Mutating a minibinder against a galectin

The target was a galectin, or possibly one domain of it, with this sequence: MASRFVLVKADVHCSWSKAPPRYRVYVNDELFAERTWIWRDVYLEENLQITADVGDYVISFHLIKPHRAELRVENVRVDIGPGHIVNGSTLRITE

The starting design was this minibinder of 82 residues: GLEAEVSRTEDEDGNLSVDLLEVVIRNDGEPLAIVTVVRKESSLRIRISEFSLKIEGPTVESTPDRVRVELRDGSRLEVDLQ

Modelled complex:
């Protein structure tokens, strides 16, 4: 199986009121990244650079211990490389 | 100026992890970003995460070995985690 490079982008929005929440990004249940959302009135463009074999990779985002915080992820997409997003959240790397 | 502080952080179960490093990035003493670097071996051959804050925010790139920050004015910080 030949490795392929893909760049996945996603637009992440978070609202919070009391304490900055943390959110995590997983790829096939492996923790890929975690961030503390310390910002207000912005959104974040995630850029995930992945080199992996042809196949399907589930990308998920979720808040850790949310308390009145809300995370919204939009426009999950492949910007570079041989792949596309299936069902809004699965990266399918192709030949 | 840009500064970084590196410390251990909790894993997904809430336990202090040997594989996770928290990096707090400050500009002139103000927190700019707080990111966690995952240093575990992975089935993915390359894991680089980058994000940009839309509306005049920094760009932050992280790999298991480093964190790099760039401000819109061109100021840069790189932290080697080895």
């Amino acid at each position: 199986m030949a490795s392929r490079f893909v760049l996945v982008k996603a637009d992440v929005h978070c609202s919070w009121s009391k304490a900055p929440p943390r959110y995590r990004v997983y790829v096939n249940d492996e923790l890929f990244a975690e961030r503390t959302w310390i910002w207000r009135d912005v959104y974040l463009e995630e850029n995930l650079q992945i080199t992996a074999d042809v196949g399907d990779y589930v990308i998920s985002f979720h808040l850790i211990k949310p308390h009145r915080a809300e995370l919204r992820v939009e426009n999950v997409r492949v910007d570079i490389g041989p792949g596309h997003i299936v069902n809004g959240s699965t990266l399918r790397i192709t030949e | 100026g840009l500064e970084a502080e590196v410390s251990r952080t909790e894993d997904e179960d809430g336990n202090l992890s040997v594989d996770l490093l928290e990096v707090v990035i400050r500009n002139d003493g103000e927190p700019l970003a707080i990111v966690t670097v995952v240093r575990k071996e992975s089935s993915l051959r390359i894991r680089i995460s980058e994000f940009s804050l839309k509306i005049e925010g920094p760009t932050v790139e992280s790999t298991p070995d480093r964190v790099r920050v760039e401000l819109r004015d061109g100021s840069r910080l790189e932290v080697d985690l080895q």

The site ran along exposed strand edges of the target. The binder's third strand paired with target Glu34 and Thr36, while its fourth strand and adjoining loops followed the target from Tyr43 to Thr51. Between these lay the hydrophobic target residues Phe32, Trp39 and Leu44. All structures and outcomes here were computed rather than measured, so experiments might show different effects.

The first candidate, I55D, replaced a binder loop isoleucine that only grazed target Asp41 and Val42. It was predicted to bind far more tightly and became the working design. Asp55 made no steady contact, while binder Pro31 took over from Leu32 and Ile34 against the target's Ile38 and Trp39 loop. An exposed position may suit a charged residue, but the contacts did not explain so large a gain.

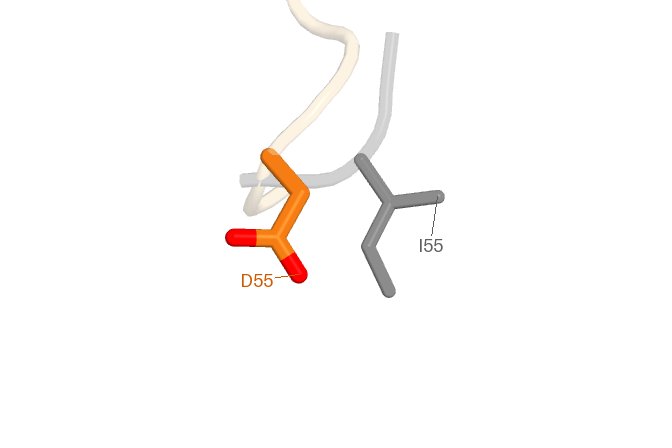
I55D, with the old binder laid onto the new pose and no target residue near enough to draw; close-ups show old side chains gray, new ones orange and target residues blue. Only one of the repeated predictions is pictured each time, with dashes for its possible hydrogen bonds; some don't hold up in repeat predictions, and the text doesn't count them.

E41R reversed the charge of a binder loop residue with no steady target contact. The mutation was predicted to be tolerated, with no real change, and was not kept. Arg41 also stayed clear of the target, which probably explains the indifference, although binder Glu12 gained a salt bridge with target Arg24.

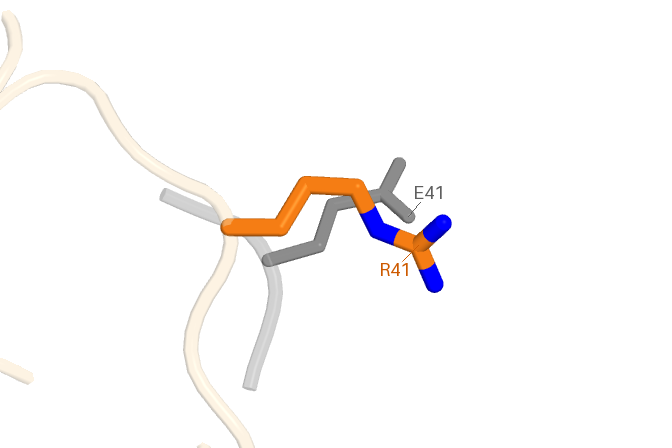
E41R, with no target residue near enough to draw.

In V35F/S43R/T63D, only binder Ser43 had a steady partner, hydrogen bonding to target Glu30. The combination was predicted to be advantageous and was carried forward. Phe35 packed on target Arg35, Arg43 brushed Glu30, and Asp63 made no steady contact. Binder Leu32 and Ile34 also regained their backbone bonds. An aromatic ring lies favorably against arginine, but no mutation could be credited alone.

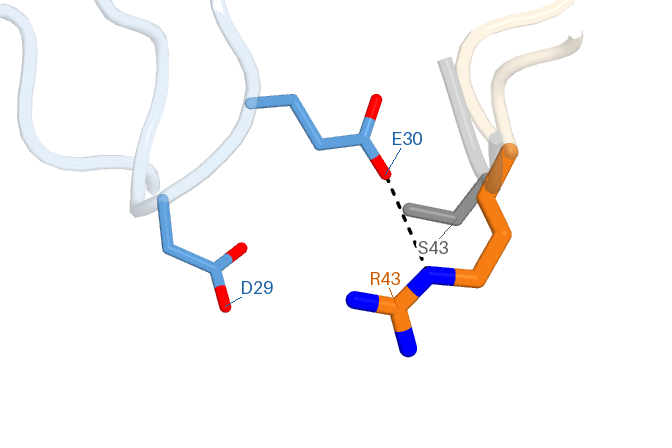
S43R beside target Asp29 and Glu30.

P31A/L44A/R45Y altered binder Pro31, which skimmed target Ile38; Leu44, which packed on target Val27, Phe32 and Tyr57; and Arg45, which paired with target Thr51. Weaker binding was predicted, and the candidate was dropped. Tyr45 reached target Val27 and Glu30, but Ala44 scarcely touched the target. Losing the leucine's hydrophobic packing was a plausible cause, though it was not tested separately.

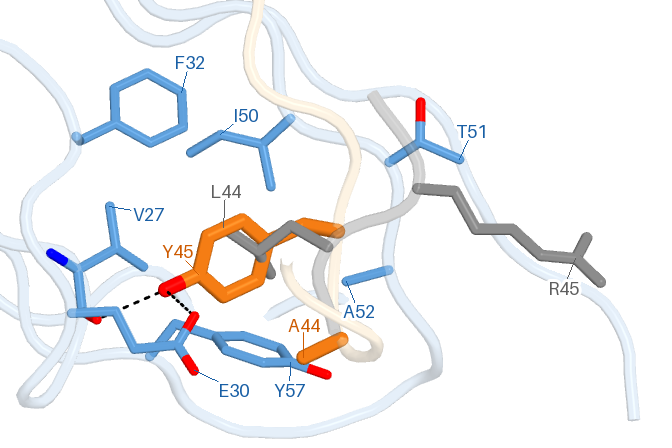
R45Y and L44A among target Val27, Glu30, Phe32, Thr51 and Tyr57.

Next came V38W/E50T/K54F. Binder Val38 had packed on target Leu31, while Glu50 and Lys54 made backbone hydrogen bonds with target Asn47 and Tyr43. The set was predicted to be severely damaging and was discarded. No reliable bound structure emerged, so crowding by the new aromatic rings could only be suspected.

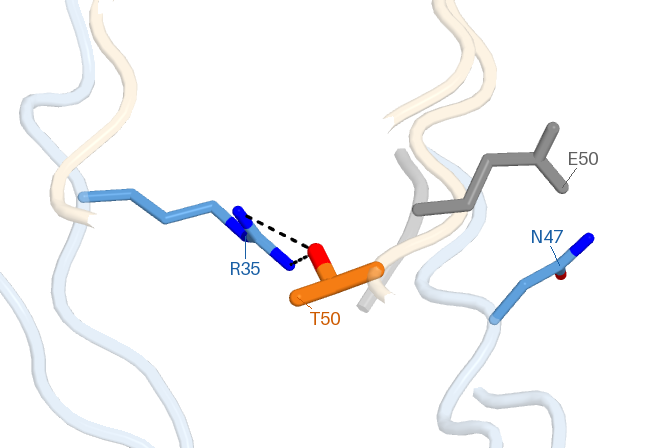
E50T near target Arg35 and Asn47.

F35E/R47I/L53E changed three packing residues of the binder: Phe35 on target Arg35, Arg47 on target Phe32, and Leu53 on target Trp39 and Leu44. Arg47 also bonded to the backbone of target Leu31. This candidate was predicted to bind far more weakly and was rejected. The model could not place it with confidence. Putting a charge against Trp39 and Leu44 would probably be costly, although any of the three might have contributed.

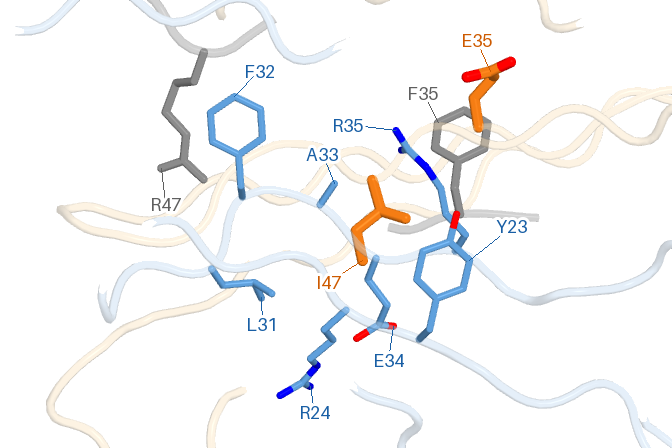
R47I and F35E laid onto the earlier design's pose, near target Arg24, Leu31, Phe32 and Arg35.

P31I on its own replaced the binder proline at the fringe of target Ile38. The prediction was damaging, so proline stayed. Ile31 touched Ile38 just as lightly, leaving the loss unexplained by contacts; proline's rigidity may have helped shape the start of the strand.

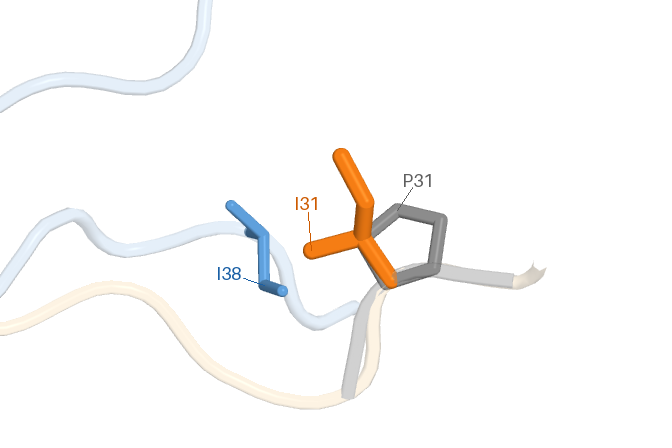
P31I beside target Ile38.

E50H changed the binder residue whose backbone paired with target Asn47. Binding was predicted to be much weaker, and Glu50 was retained. There was no dependable pose to inspect. Since histidine could make the same backbone bond, the glutamate side chain seemed to matter, perhaps through its charge near target Arg35. That would also fit the earlier candidate containing Thr50.

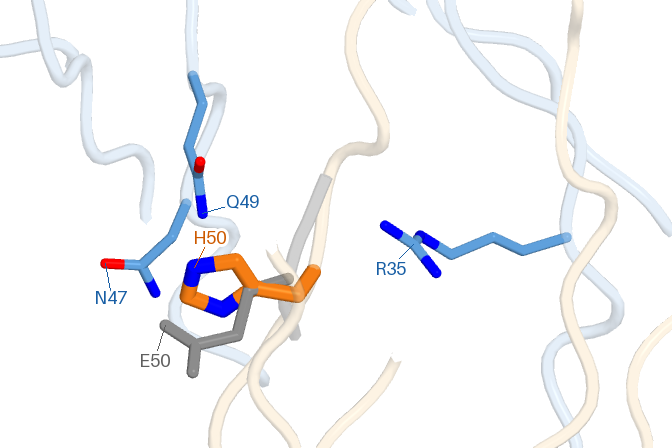
E50H near target Arg35, Asn47 and Gln49.

E22R/K40R/P58L involved three binder residues without steady target contacts. Predicted to bind more tightly, it became the working design. Only Arg40 reached the target, grazing Leu31. Elsewhere, binder Leu44, Glu50 and Glu56 gained packing on target Ile50, Asn47 and Val42 respectively, while Lys54 lost its pairing with target Tyr43. The benefit was probably indirect and could not be assigned to one mutation.

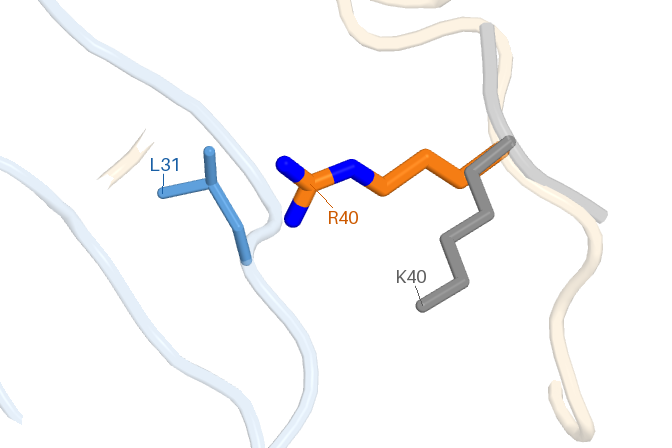
K40R beside target Leu31.

In F35Y/R43H/K54L, binder Phe35 had rested on target Arg35, the Arg43 backbone had bonded to target Glu30, and Lys54 had lain loosely by target Tyr43 and Glu45. The combination was predicted to be damaging and was set aside. Tyr35 kept the arginine contact, His43 bonded to Glu30, and Leu54 brushed Tyr43. Removing two positive charges near target glutamates may have hurt, but the contacts showed no clear cause.

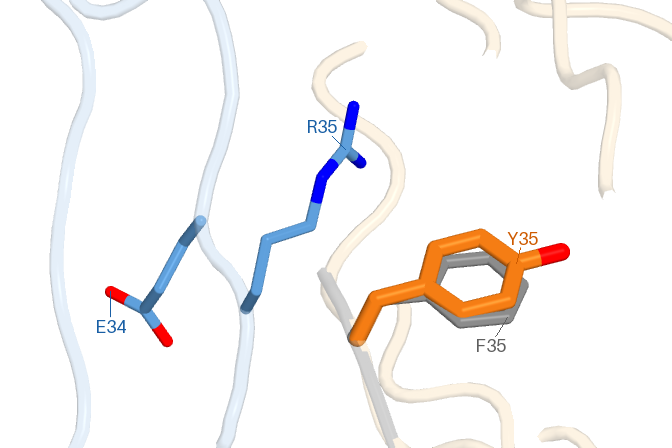
F35Y beside target Glu34 and Arg35.

R40K/I48M/S49V altered binder Arg40, at the edge of target Leu31; Ile48, paired with target Gln49; and Ser49, packed on target Phe32. It was predicted to bind more weakly and went no further. Met48 preserved the pairing, Lys40 had no steady contact, and Val49 packed on target Leu48. Binder Arg43 and Arg45 lost backbone bonds to target Glu30 and Thr51, suggesting that the loop had been unsettled.

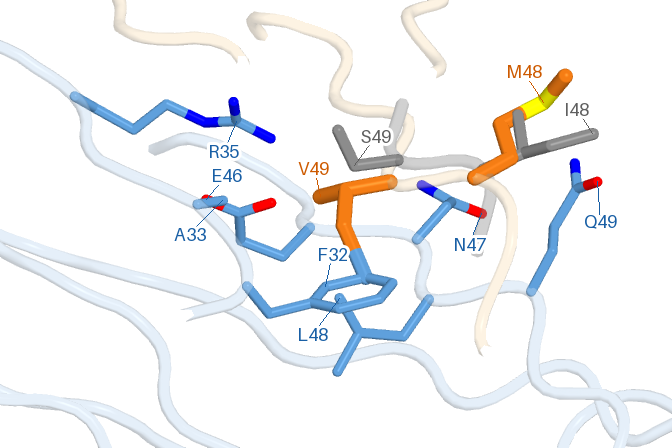
S49V and I48M near target Phe32, Arg35, Leu48 and Gln49.

A33S added a hydroxyl to a binder alanine in light contact with target Ile38 and Trp39. This small mutation was predicted to be severely damaging and was not adopted. Ser33 kept the same light contacts, and binder Arg43 lost its bond to target Glu30. A polar group may be unwelcome beside these hydrophobic residues, though the contacts hardly accounted for the size of the loss.

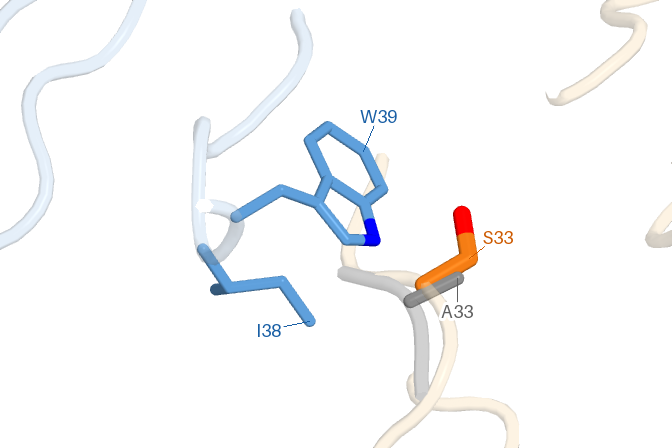
A33S beside target Ile38 and Trp39.

I46S replaced a binder loop isoleucine that packed on target Thr51 and paired with its backbone. The mutation was predicted to be advantageous and joined the working design. Ser46 paired instead with target Gln49 and hydrogen bonded to Thr51, while binder Ser49 regained a bond to target Arg35. A small polar side chain apparently let the loop settle differently along this strand edge.

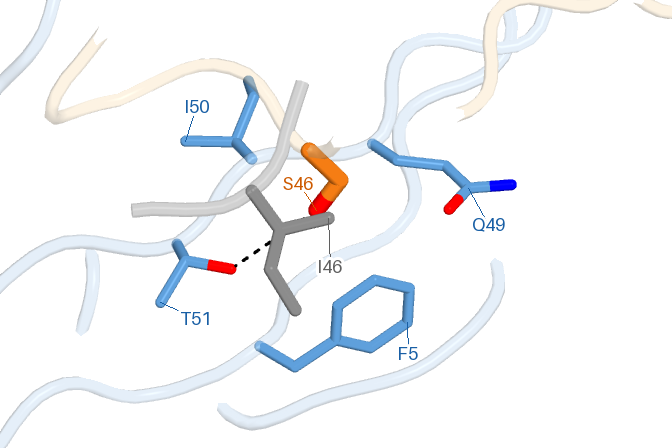
I46S near target Phe5, Gln49, Ile50 and Thr51.

F35V/S46I/D55I restored three starting residues of the binder. Phe35 had packed on target Arg35, Ser46 had bonded to target Gln49 and Thr51, and Asp55 had skimmed target Val42 and Tyr43. Far weaker binding was predicted, and the working design stood. No trustworthy pose was found. The result agreed with the separate gains at positions 46 and 55, but did not isolate Phe35.

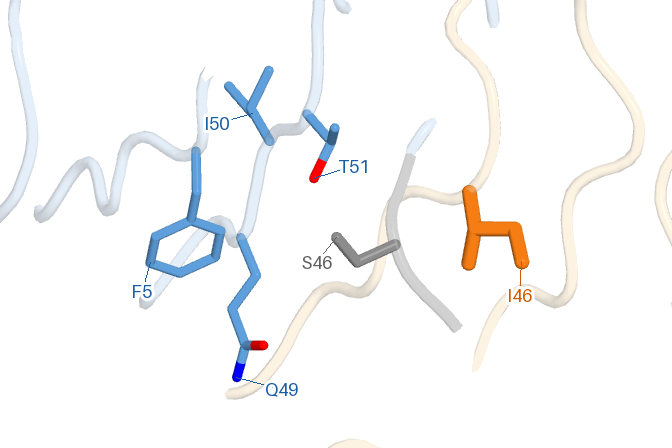
S46I near target Phe5, Gln49, Ile50 and Thr51.

F51Y modified the binder ring that packed among target Arg35, Trp39, Leu44 and Glu46. It was predicted to be damaging, so phenylalanine remained. Tyr51 kept all four contacts but gained no hydrogen bond. Its hydroxyl may therefore have been partly buried without compensation.

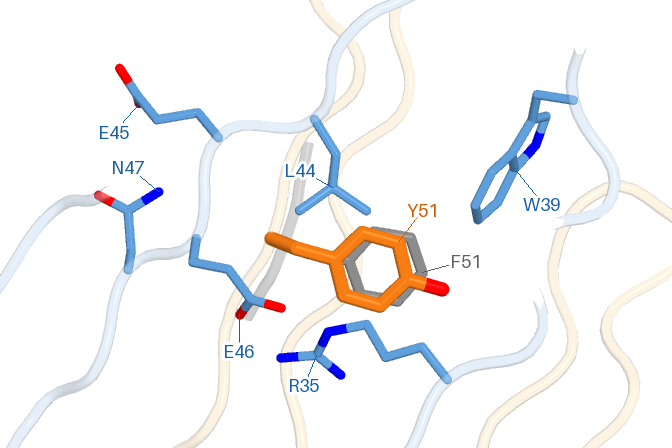
F51Y among target Arg35, Trp39, Leu44 and Glu46.

I34E changed a binder strand residue that paired with target Thr36 and packed on both Thr36 and Ile38. The candidate was predicted to bind more weakly and was dropped. Glu34 held on to Thr36 but lost Ile38, suggesting that this position needed a hydrophobic side chain as well as its backbone bond.

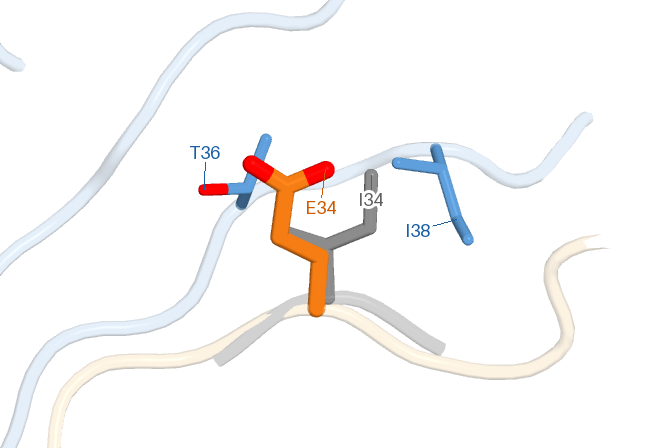
I34E beside target Thr36 and Ile38.

S46V replaced the binder serine that engaged target Gln49 and Thr51. The prediction was again damaging, and serine was kept. Val46 packed on Thr51 and paired with its backbone, just as isoleucine had. Both branched hydrophobic residues thus gave the less favored arrangement, supporting a role for serine's small size or its hydroxyl.

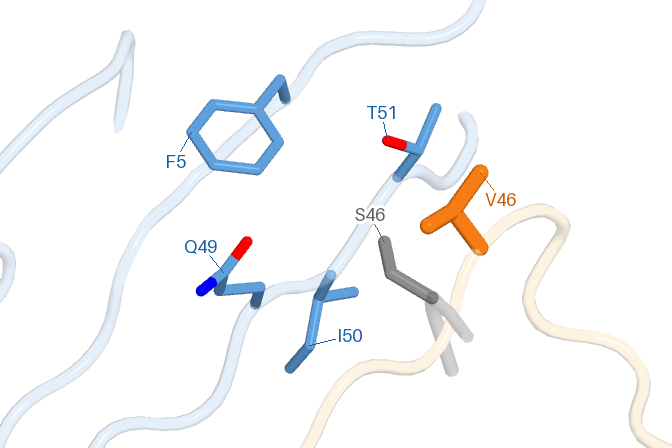
S46V near target Phe5, Gln49, Ile50 and Thr51.

The best design was the one completed by I46S, carrying E22R/V35F/K40R/S43R/I46S/I55D/P58L/T63D. It had a confidently modelled interface and was predicted to bind far more tightly than the start.

Its sequence was: GLEAEVSRTEDEDGNLSVDLLRVVIRNDGEPLAIFTVVRRESRLRSRISEFSLKDEGLTVESDPDRVRVELRDGSRLEVDLQ

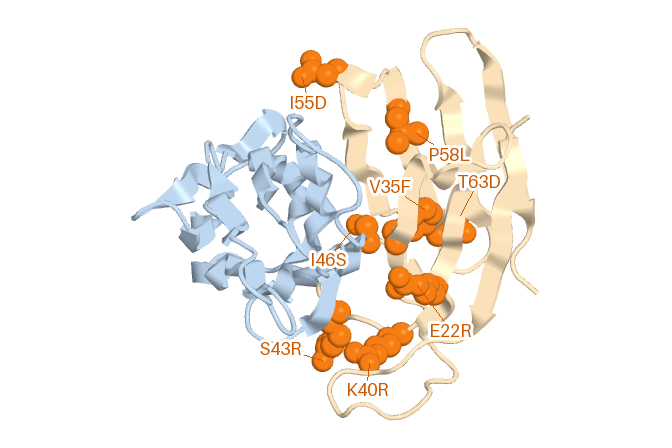
The final complex, with the target pale blue, the binder pale orange and side chains that differ from the start as orange spheres.

The predictions favored a binder that paired with both strand edges: binder positions 34 and 36 with target Thr36 and Glu34, and positions 44, 46, 50 and 52 with target Thr51, Gln49, Asn47 and Glu45. Among side chains, they favored hydrophobic Ile34 against target Ile38, an unmodified Phe51 ring against target Trp39 and Leu44, and small, polar Ser46 beside target Thr51. Binder Pro31, Ala33, Glu50 and Asp55 were also preferred to the alternatives tried. Binder Phe35 on target Arg35, Leu44 on target Phe32 and Tyr57, and Leu53 on target Trp39 added packing, though they were only ever changed in combination. The predictions argued against hydroxyls at binder positions 33 and 51, glutamate at 34, histidine at 50, branched hydrophobic residues at 46, and isoleucine at 31 or 55.